# Side-chain swaps in a nanobody against a SpoIIAA-like protein

The target is a SpoIIAA-like protein from Salinimicrobium.

Target sequence: MSHFQSSLNLPFTTFYFYENYVVSEPHEGIVIGDSEIDQIREICATHYSNKKFVYISHRINNFSVNPMVYKKLGEMKNMVGFGVVSQKVSSLNMAAFEKNFSKAPFEMFLDLEKAKGWIQKILTS

Starting nanobody, numbered sequentially along its chain: DVQLVESGGGLVQPGGSLRLSCAASESIAGVKLLAWYRQGPGEQRELVAVIFSDGGTGYADSVKGRFTISRDNAKNMVYLLMSNLRPEDTAVYYCNRGNVPPWGQGTQVTVSS

All structures and binding effects described here come from computation, not from measurement.

## CDR2 and its neighboring loops

Candidate 1 makes the swaps V50I, Y59V and N99Q in the starting binder, the first parent. V50 rests on target L8 and I43, Y59 hydrogen-bonds through its backbone to target N9, and N99 contacts and hydrogen-bonds to target T46. How does it compare?

Prediction: It is strongly disfavored by the calculation, and no reliable complex emerges. Even chemically modest swaps may add up when they disturb separate contact points, but none can be blamed individually.

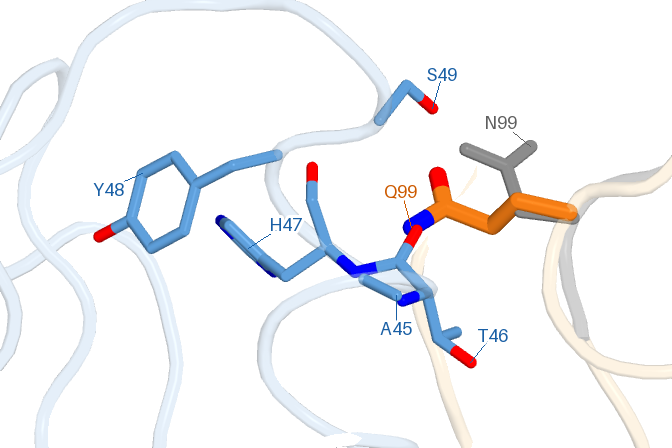
N99Q laid onto the parent's pose near target A45 to S49, with the old side chain gray, the new one orange and target residues blue. These views use one predicted model apiece and draw its polar contacts as dashes; the description keeps to bonds found in a majority of the models.

Candidate 2 combines F52H, Y59R and G98S. F52 lies against target Q39 and I43, Y59 pairs with target N9, and G98 grazes target T46. What is the effect?

Prediction: It ranks far worse, with no dependable pose. Histidine is more polar than phenylalanine and may suit target I43 poorly, though the other swaps could matter as much.

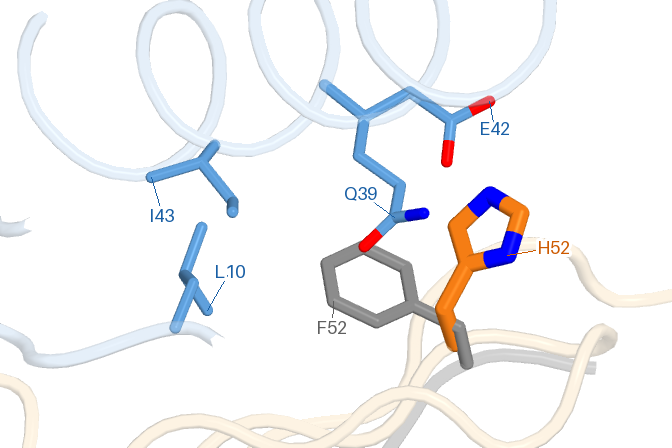
F52H beside target L10, Q39, E42 and I43.

Candidate 3 carries A29S in CDR1 and S53K in CDR2. Neither original residue has a steady target contact. Does the ranking move?

Prediction: The pair is predicted to be beneficial, and this becomes the parent. Neither new side chain engages the target, but binder F52 now also reaches target L10. A small adjustment of CDR2 is a possible, indirect explanation.

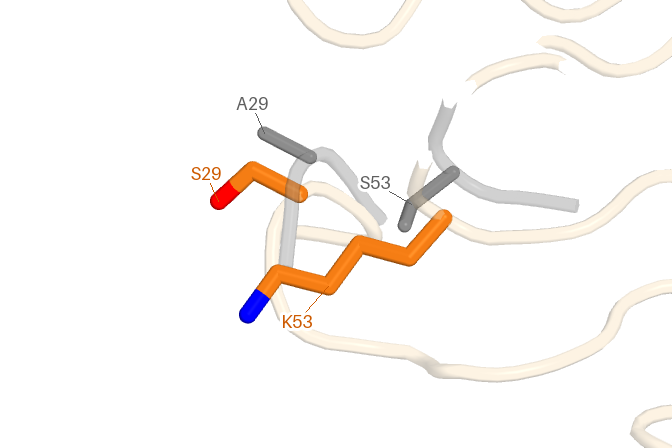
A29S and S53K, with no target residue close enough to draw.

Candidate 4 introduces V50Y, F52N and G98Q. In the parent, V50 meets target I43, F52 covers target L10, Q39 and I43, and G98 brushes target T46. What follows?

Prediction: A much weaker binder is expected, and its placement is uncertain. Tyrosine may crowd position 50, while asparagine gives up the broad nonpolar face of F52. Their effects cannot be separated from that of G98Q.

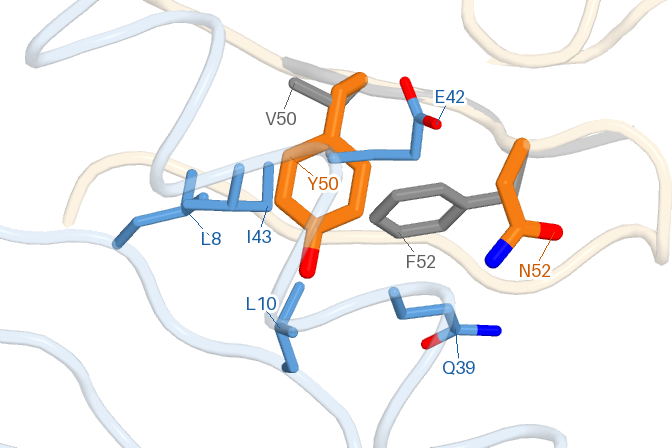
V50Y and F52N laid onto the parent's pose near target L8, L10, Q39, E42 and I43.

## CDR1 and the target helix

Candidate 5 pairs K32R with N99Y. K32 leans on target E42, and N99 now only skims target T46. How do the larger side chains fare?

Prediction: The calculation strongly disfavors them. Yet R32 forms a salt bridge with target E42, Y99 meets target A45, and binder L33 and V50 add contacts with target I43 and L8, respectively. These gains do not explain the result, and they show that extra contacts need not improve a design.

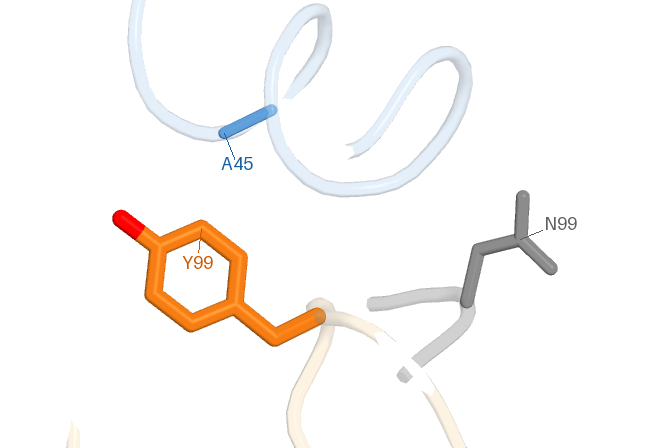
N99Y near target A45, with the parent laid onto the new pose.

Candidate 6 tries L33I and G58K. L33 sits against target E42, while G58 lies lightly against target L8, N9 and L10. What happens?

Prediction: The combination is predicted to be highly deleterious, leaving no trustworthy pose. Lysine may not fit where glycine approaches the target strand, although this candidate alone cannot clear L33I.

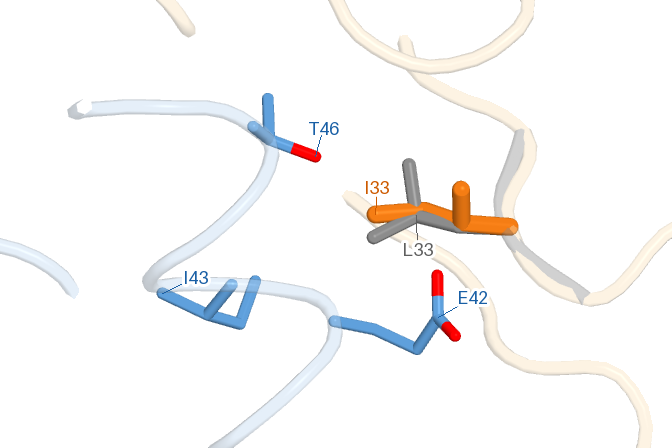
L33I laid onto the parent's pose beside target E42, I43 and T46.

Candidate 7 places small polar residues through K32N and G58S. K32 contacts target E42, and G58 borders target L8 to L10. Where does it rank?

Prediction: It ranks worse and docks differently. N32 hydrogen-bonds to target E107 and the backbone of target M108, and S58 to the backbone of target Q87. Because these bonds belong to another site, the swaps may have undermined the original fit.

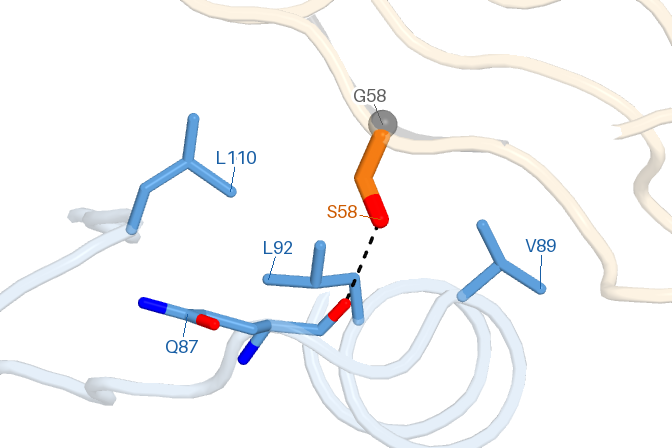
G58S near target Q87, V89, L92 and L110, with the parent laid onto the new pose.

## The base of CDR3

Candidate 8 makes a single swap, N96Y. N96 has no lasting contact with the target. What does an aromatic ring do here?

Prediction: It is strongly favored by the calculation and gives the new parent. Y96 packs against target T46, binder L33 extends to target I43 and T46, and framework Y37 hydrogen-bonds to target H47, although binder V50 loses target I43. The ring probably fills space that asparagine leaves open beside the helix.

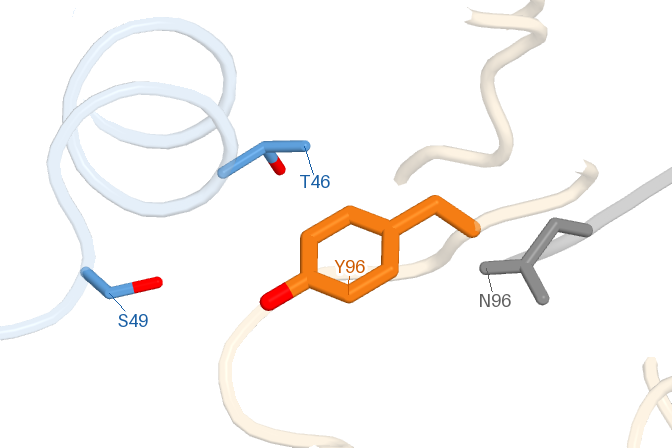
N96Y beside target T46 and S49.

Candidate 9 applies Y96S, replacing the ring that rests on target T46 with a short hydroxyl-bearing side chain. How does it fare?

Prediction: It is expected to be a much weaker binder. S96 makes no steady contact, and binder Y37 and L47 lose target H47 and F17, respectively. Binder N99 picks up target T46 and H47, and V50 regains target I43, without making up the loss. Position 96 seems to need tyrosine's reach and packing surface.

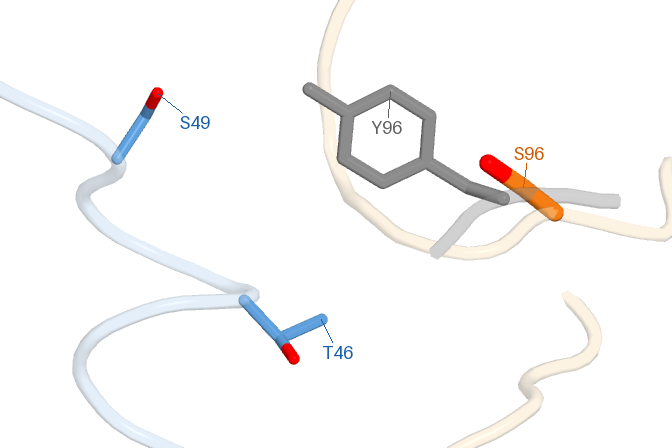
Y96S beside target T46 and S49.

Candidate 10 combines L34T and N99I. L34 has no regular target contact, and N99 lightly touches target A45, S49 and N50. What is the result?

Prediction: The pair is predicted to be deleterious. Neither new residue holds a contact, though binder Y96 gains a hydrogen bond to target S49. Isoleucine may suit this polar edge poorly, or threonine may weaken the nanobody's own packing; the contacts do not settle it.

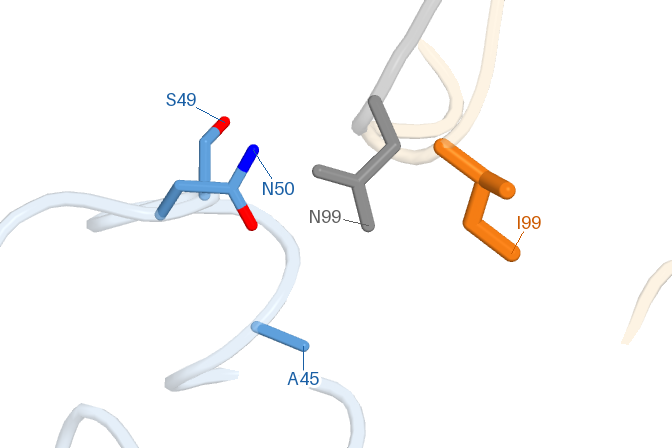
N99I near target A45, S49 and N50.

## Between the target's strand and helix

Candidate 11 carries L33T, A35Q and Y59L. L33 spans target E42, I43 and T46, A35 has no steady partner, and Y59 bonds through its backbone to target N9. How does this set rank?

Prediction: It ranks far worse, and no convincing complex forms. Threonine offers the helix less nonpolar surface, and glutamine may crowd position 35. Leucine keeps the backbone groups of Y59, but might not hold them in the same place.

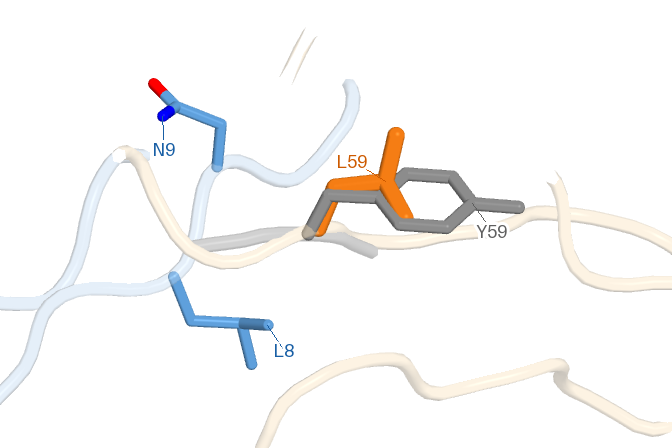
Y59L beside target L8 and N9.

Candidate 12 brings together G58A, Y96H and G98S. G58 skirts target L8 to L10, Y96 presses on target T46, and G98 just reaches that same threonine. What is the net effect?

Prediction: The set is strongly disfavored by the calculation. A58 packs on target L8 and L10, S98 on target T46, and binder Y37 on target H47. However, H96 only grazes target T46, and binder K64 loses target N9. The smaller ring at 96 is a plausible cause, in line with Y96S, but either glycine swap could contribute.

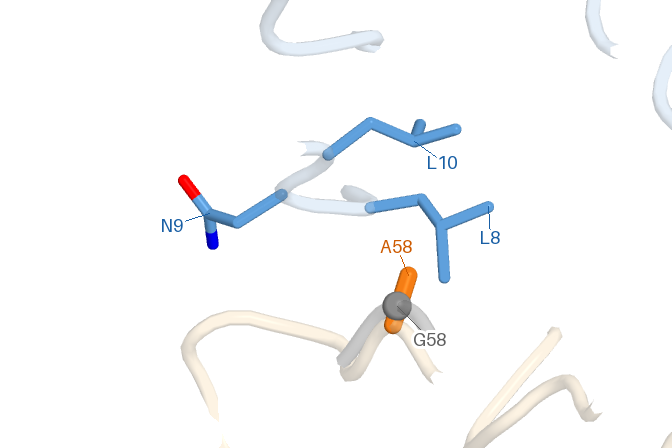
G58A against target L8, N9 and L10.

Candidate 13 changes charge through Y59R, R97L and G98D. Y59 pairs with target N9, R97 has no persistent target contact, and G98 is at the edge of target T46. What comes of it?

Prediction: A far weaker binder is expected, with no reliable placement. Every candidate that replaces Y59 shares this fate, which suggests that its ring supports the backbone pairing. Each also carries other swaps, so the inference is tentative.

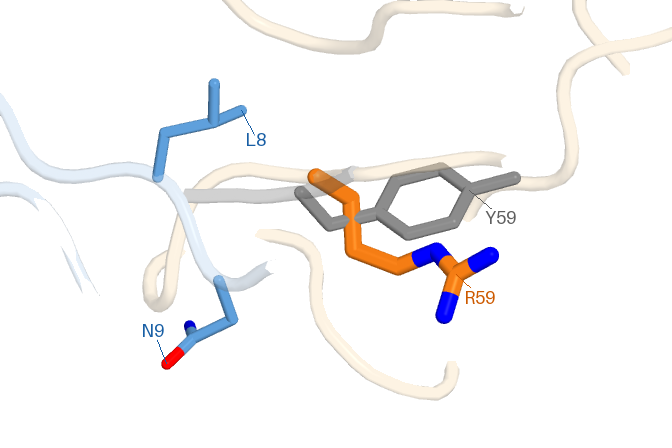
Y59R beside target L8 and N9.

Candidate 14 tests L33M, V50P and G98S. L33 covers target E42, I43 and T46, V50 contacts target L8, and G98 brushes target T46. How does it compare with the parent?

Prediction: It is predicted to be strongly deleterious. P50 keeps target L8, but M33 loses target I43, and S98 only skims target E42. Binder D54 gains hydrogen bonds to target S35 and Q39, and Y96 gains one to target T46. Meanwhile, framework Y37, Q44 and L47 lose target H47, Q5 and F17, respectively. Proline lacks a backbone NH and may distort the binder's strand, shifting the framework away.

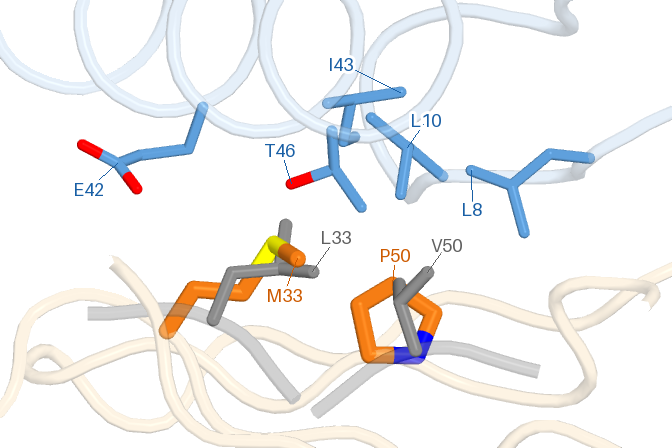
L33M and V50P near target L8, L10, E42, I43 and T46.

## The target helix and the loop after it

Candidate 15 makes the swaps L33I, V100D and P101S. L33 lies on target E42, I43 and T46, while V100 and P101 have no steady partners. Which way does the ranking go?

Prediction: It ranks better and becomes the parent. I33 keeps target E42 and I43 but lets go of T46, and S101 makes no steady contact. D100 hydrogen-bonds to target S49 and N50, whose polar side chains are natural partners for a carboxylate. These bonds may explain the gain, though the swaps arrive together. L33I is evidently tolerable here, pointing toward G58K as the problem in candidate 6.

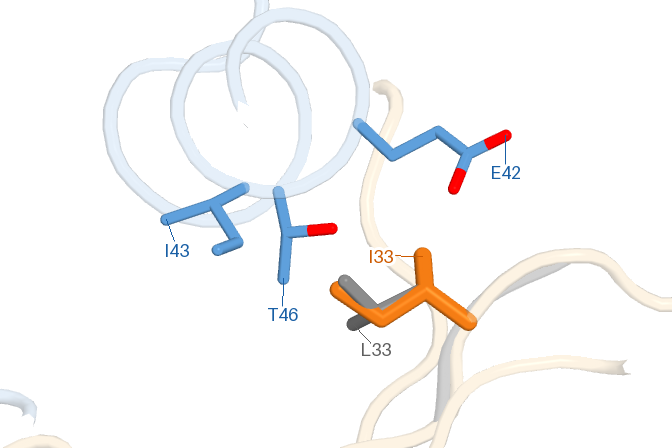
L33I against target E42, I43 and T46.

Candidate 16 makes Y96Q alone, putting a flexible amide in place of the ring on target T46. What does the calculation make of it?

Prediction: The swap is strongly disfavored. Q96 scarcely reaches target T46, and binder D100 loses its backbone hydrogen bond to target S49. With asparagine, serine and histidine also in lower-ranked designs, tyrosine's large, rigid ring seems to matter both for packing and for positioning CDR3.

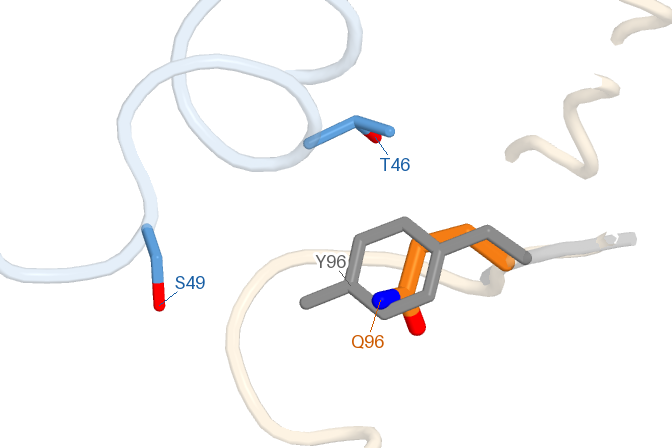
Y96Q beside target T46 and S49.

Candidate 17 combines I33Q, A35M and N99D. I33 packs against target E42 and I43, A35 grazes target T46, and N99 grazes target A45 and S49. How does it do?

Prediction: It is expected to be a much weaker binder, and its pose is unresolved. As in candidate 11, position 33 turns polar while position 35 grows, so lost nonpolar packing or crowding could be responsible. N99D may also play a part.

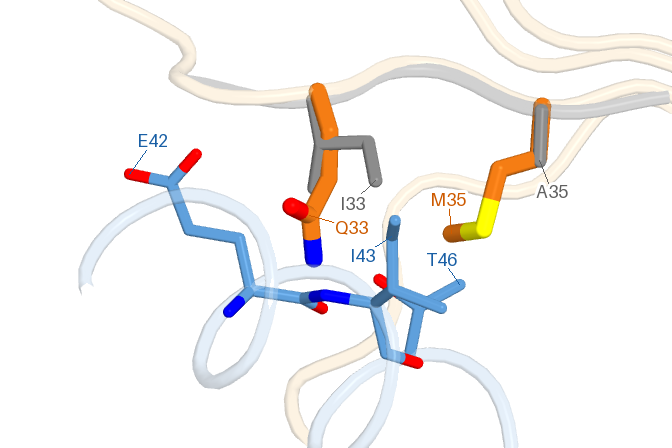
I33Q and A35M laid onto the parent's pose near target E42, I43 and T46.

Candidate 18 restores leucine with I33L, where I33 contacts target E42 and I43. Does the branching of this side chain matter?

Prediction: The swap is predicted to be neutral, and the parent stays. L33 regains target T46 with no clear benefit. Either isomer appears to serve, so the gain in candidate 15 most likely comes from V100D, P101S or both.

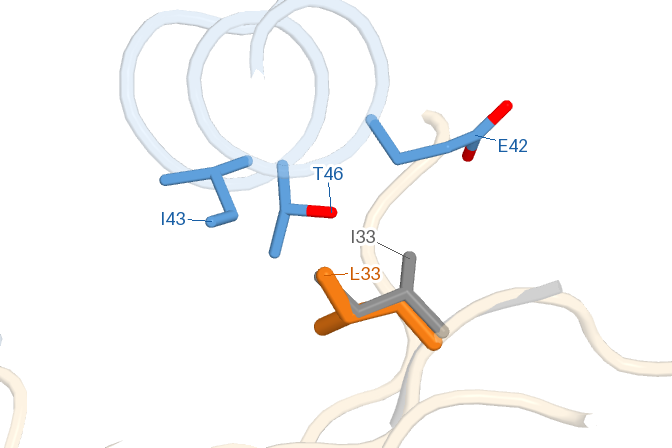
I33L against target E42, I43 and T46.

## The whole interface

Candidate 15 is the best design overall, carrying A29S, L33I, S53K, N96Y, V100D and P101S. It ranks far better than the starting nanobody, and its interface is predicted with confidence.

Final sequence: DVQLVESGGGLVQPGGSLRLSCAASESISGVKILAWYRQGPGEQRELVAVIFKDGGTGYADSVKGRFTISRDNAKNMVYLLMSNLRPEDTAVYYCYRGNDSPWGQGTQVTVSS

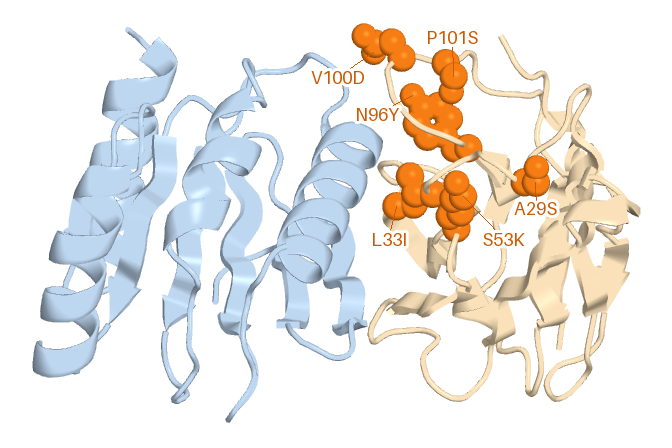
The final complex, with the target pale blue, the binder pale orange and side chains that differ from the start as orange spheres.

## What the target wants

Along the target helix, the predictions favor tyrosine at binder position 96, against target T46. This is the best-supported preference, since single swaps isolate it. Binder position 33 takes leucine or isoleucine against target E42 and I43, with K32 alongside E42. The favored designs keep nonpolar V50 on target L8 and aromatic F52 across target L10, Q39 and I43.

At the target strands, they retain binder Y59 paired with target N9, supported by D61 at target S7 and N9 and by K64 at N9. The framework also contributes: binder L47 meets target S6, L8 and F17, E46 rests on target S6, and Q44 and Y37 hydrogen-bond to target Q5 and H47, respectively. At the target loop bearing S49 and N50, the predictions favor a hydrogen-bonding aspartate at binder position 100, tested only together with S101.

The calculation argues most clearly against smaller polar residues at binder position 96. It also disfavors designs with a polar residue at 33 or 52, added bulk at 35, or replacements for V50, G58, Y59, G98 or N99, though these warnings rest on combined swaps. A new contact alone is no reason to keep a swap, especially when existing contacts are lost in exchange.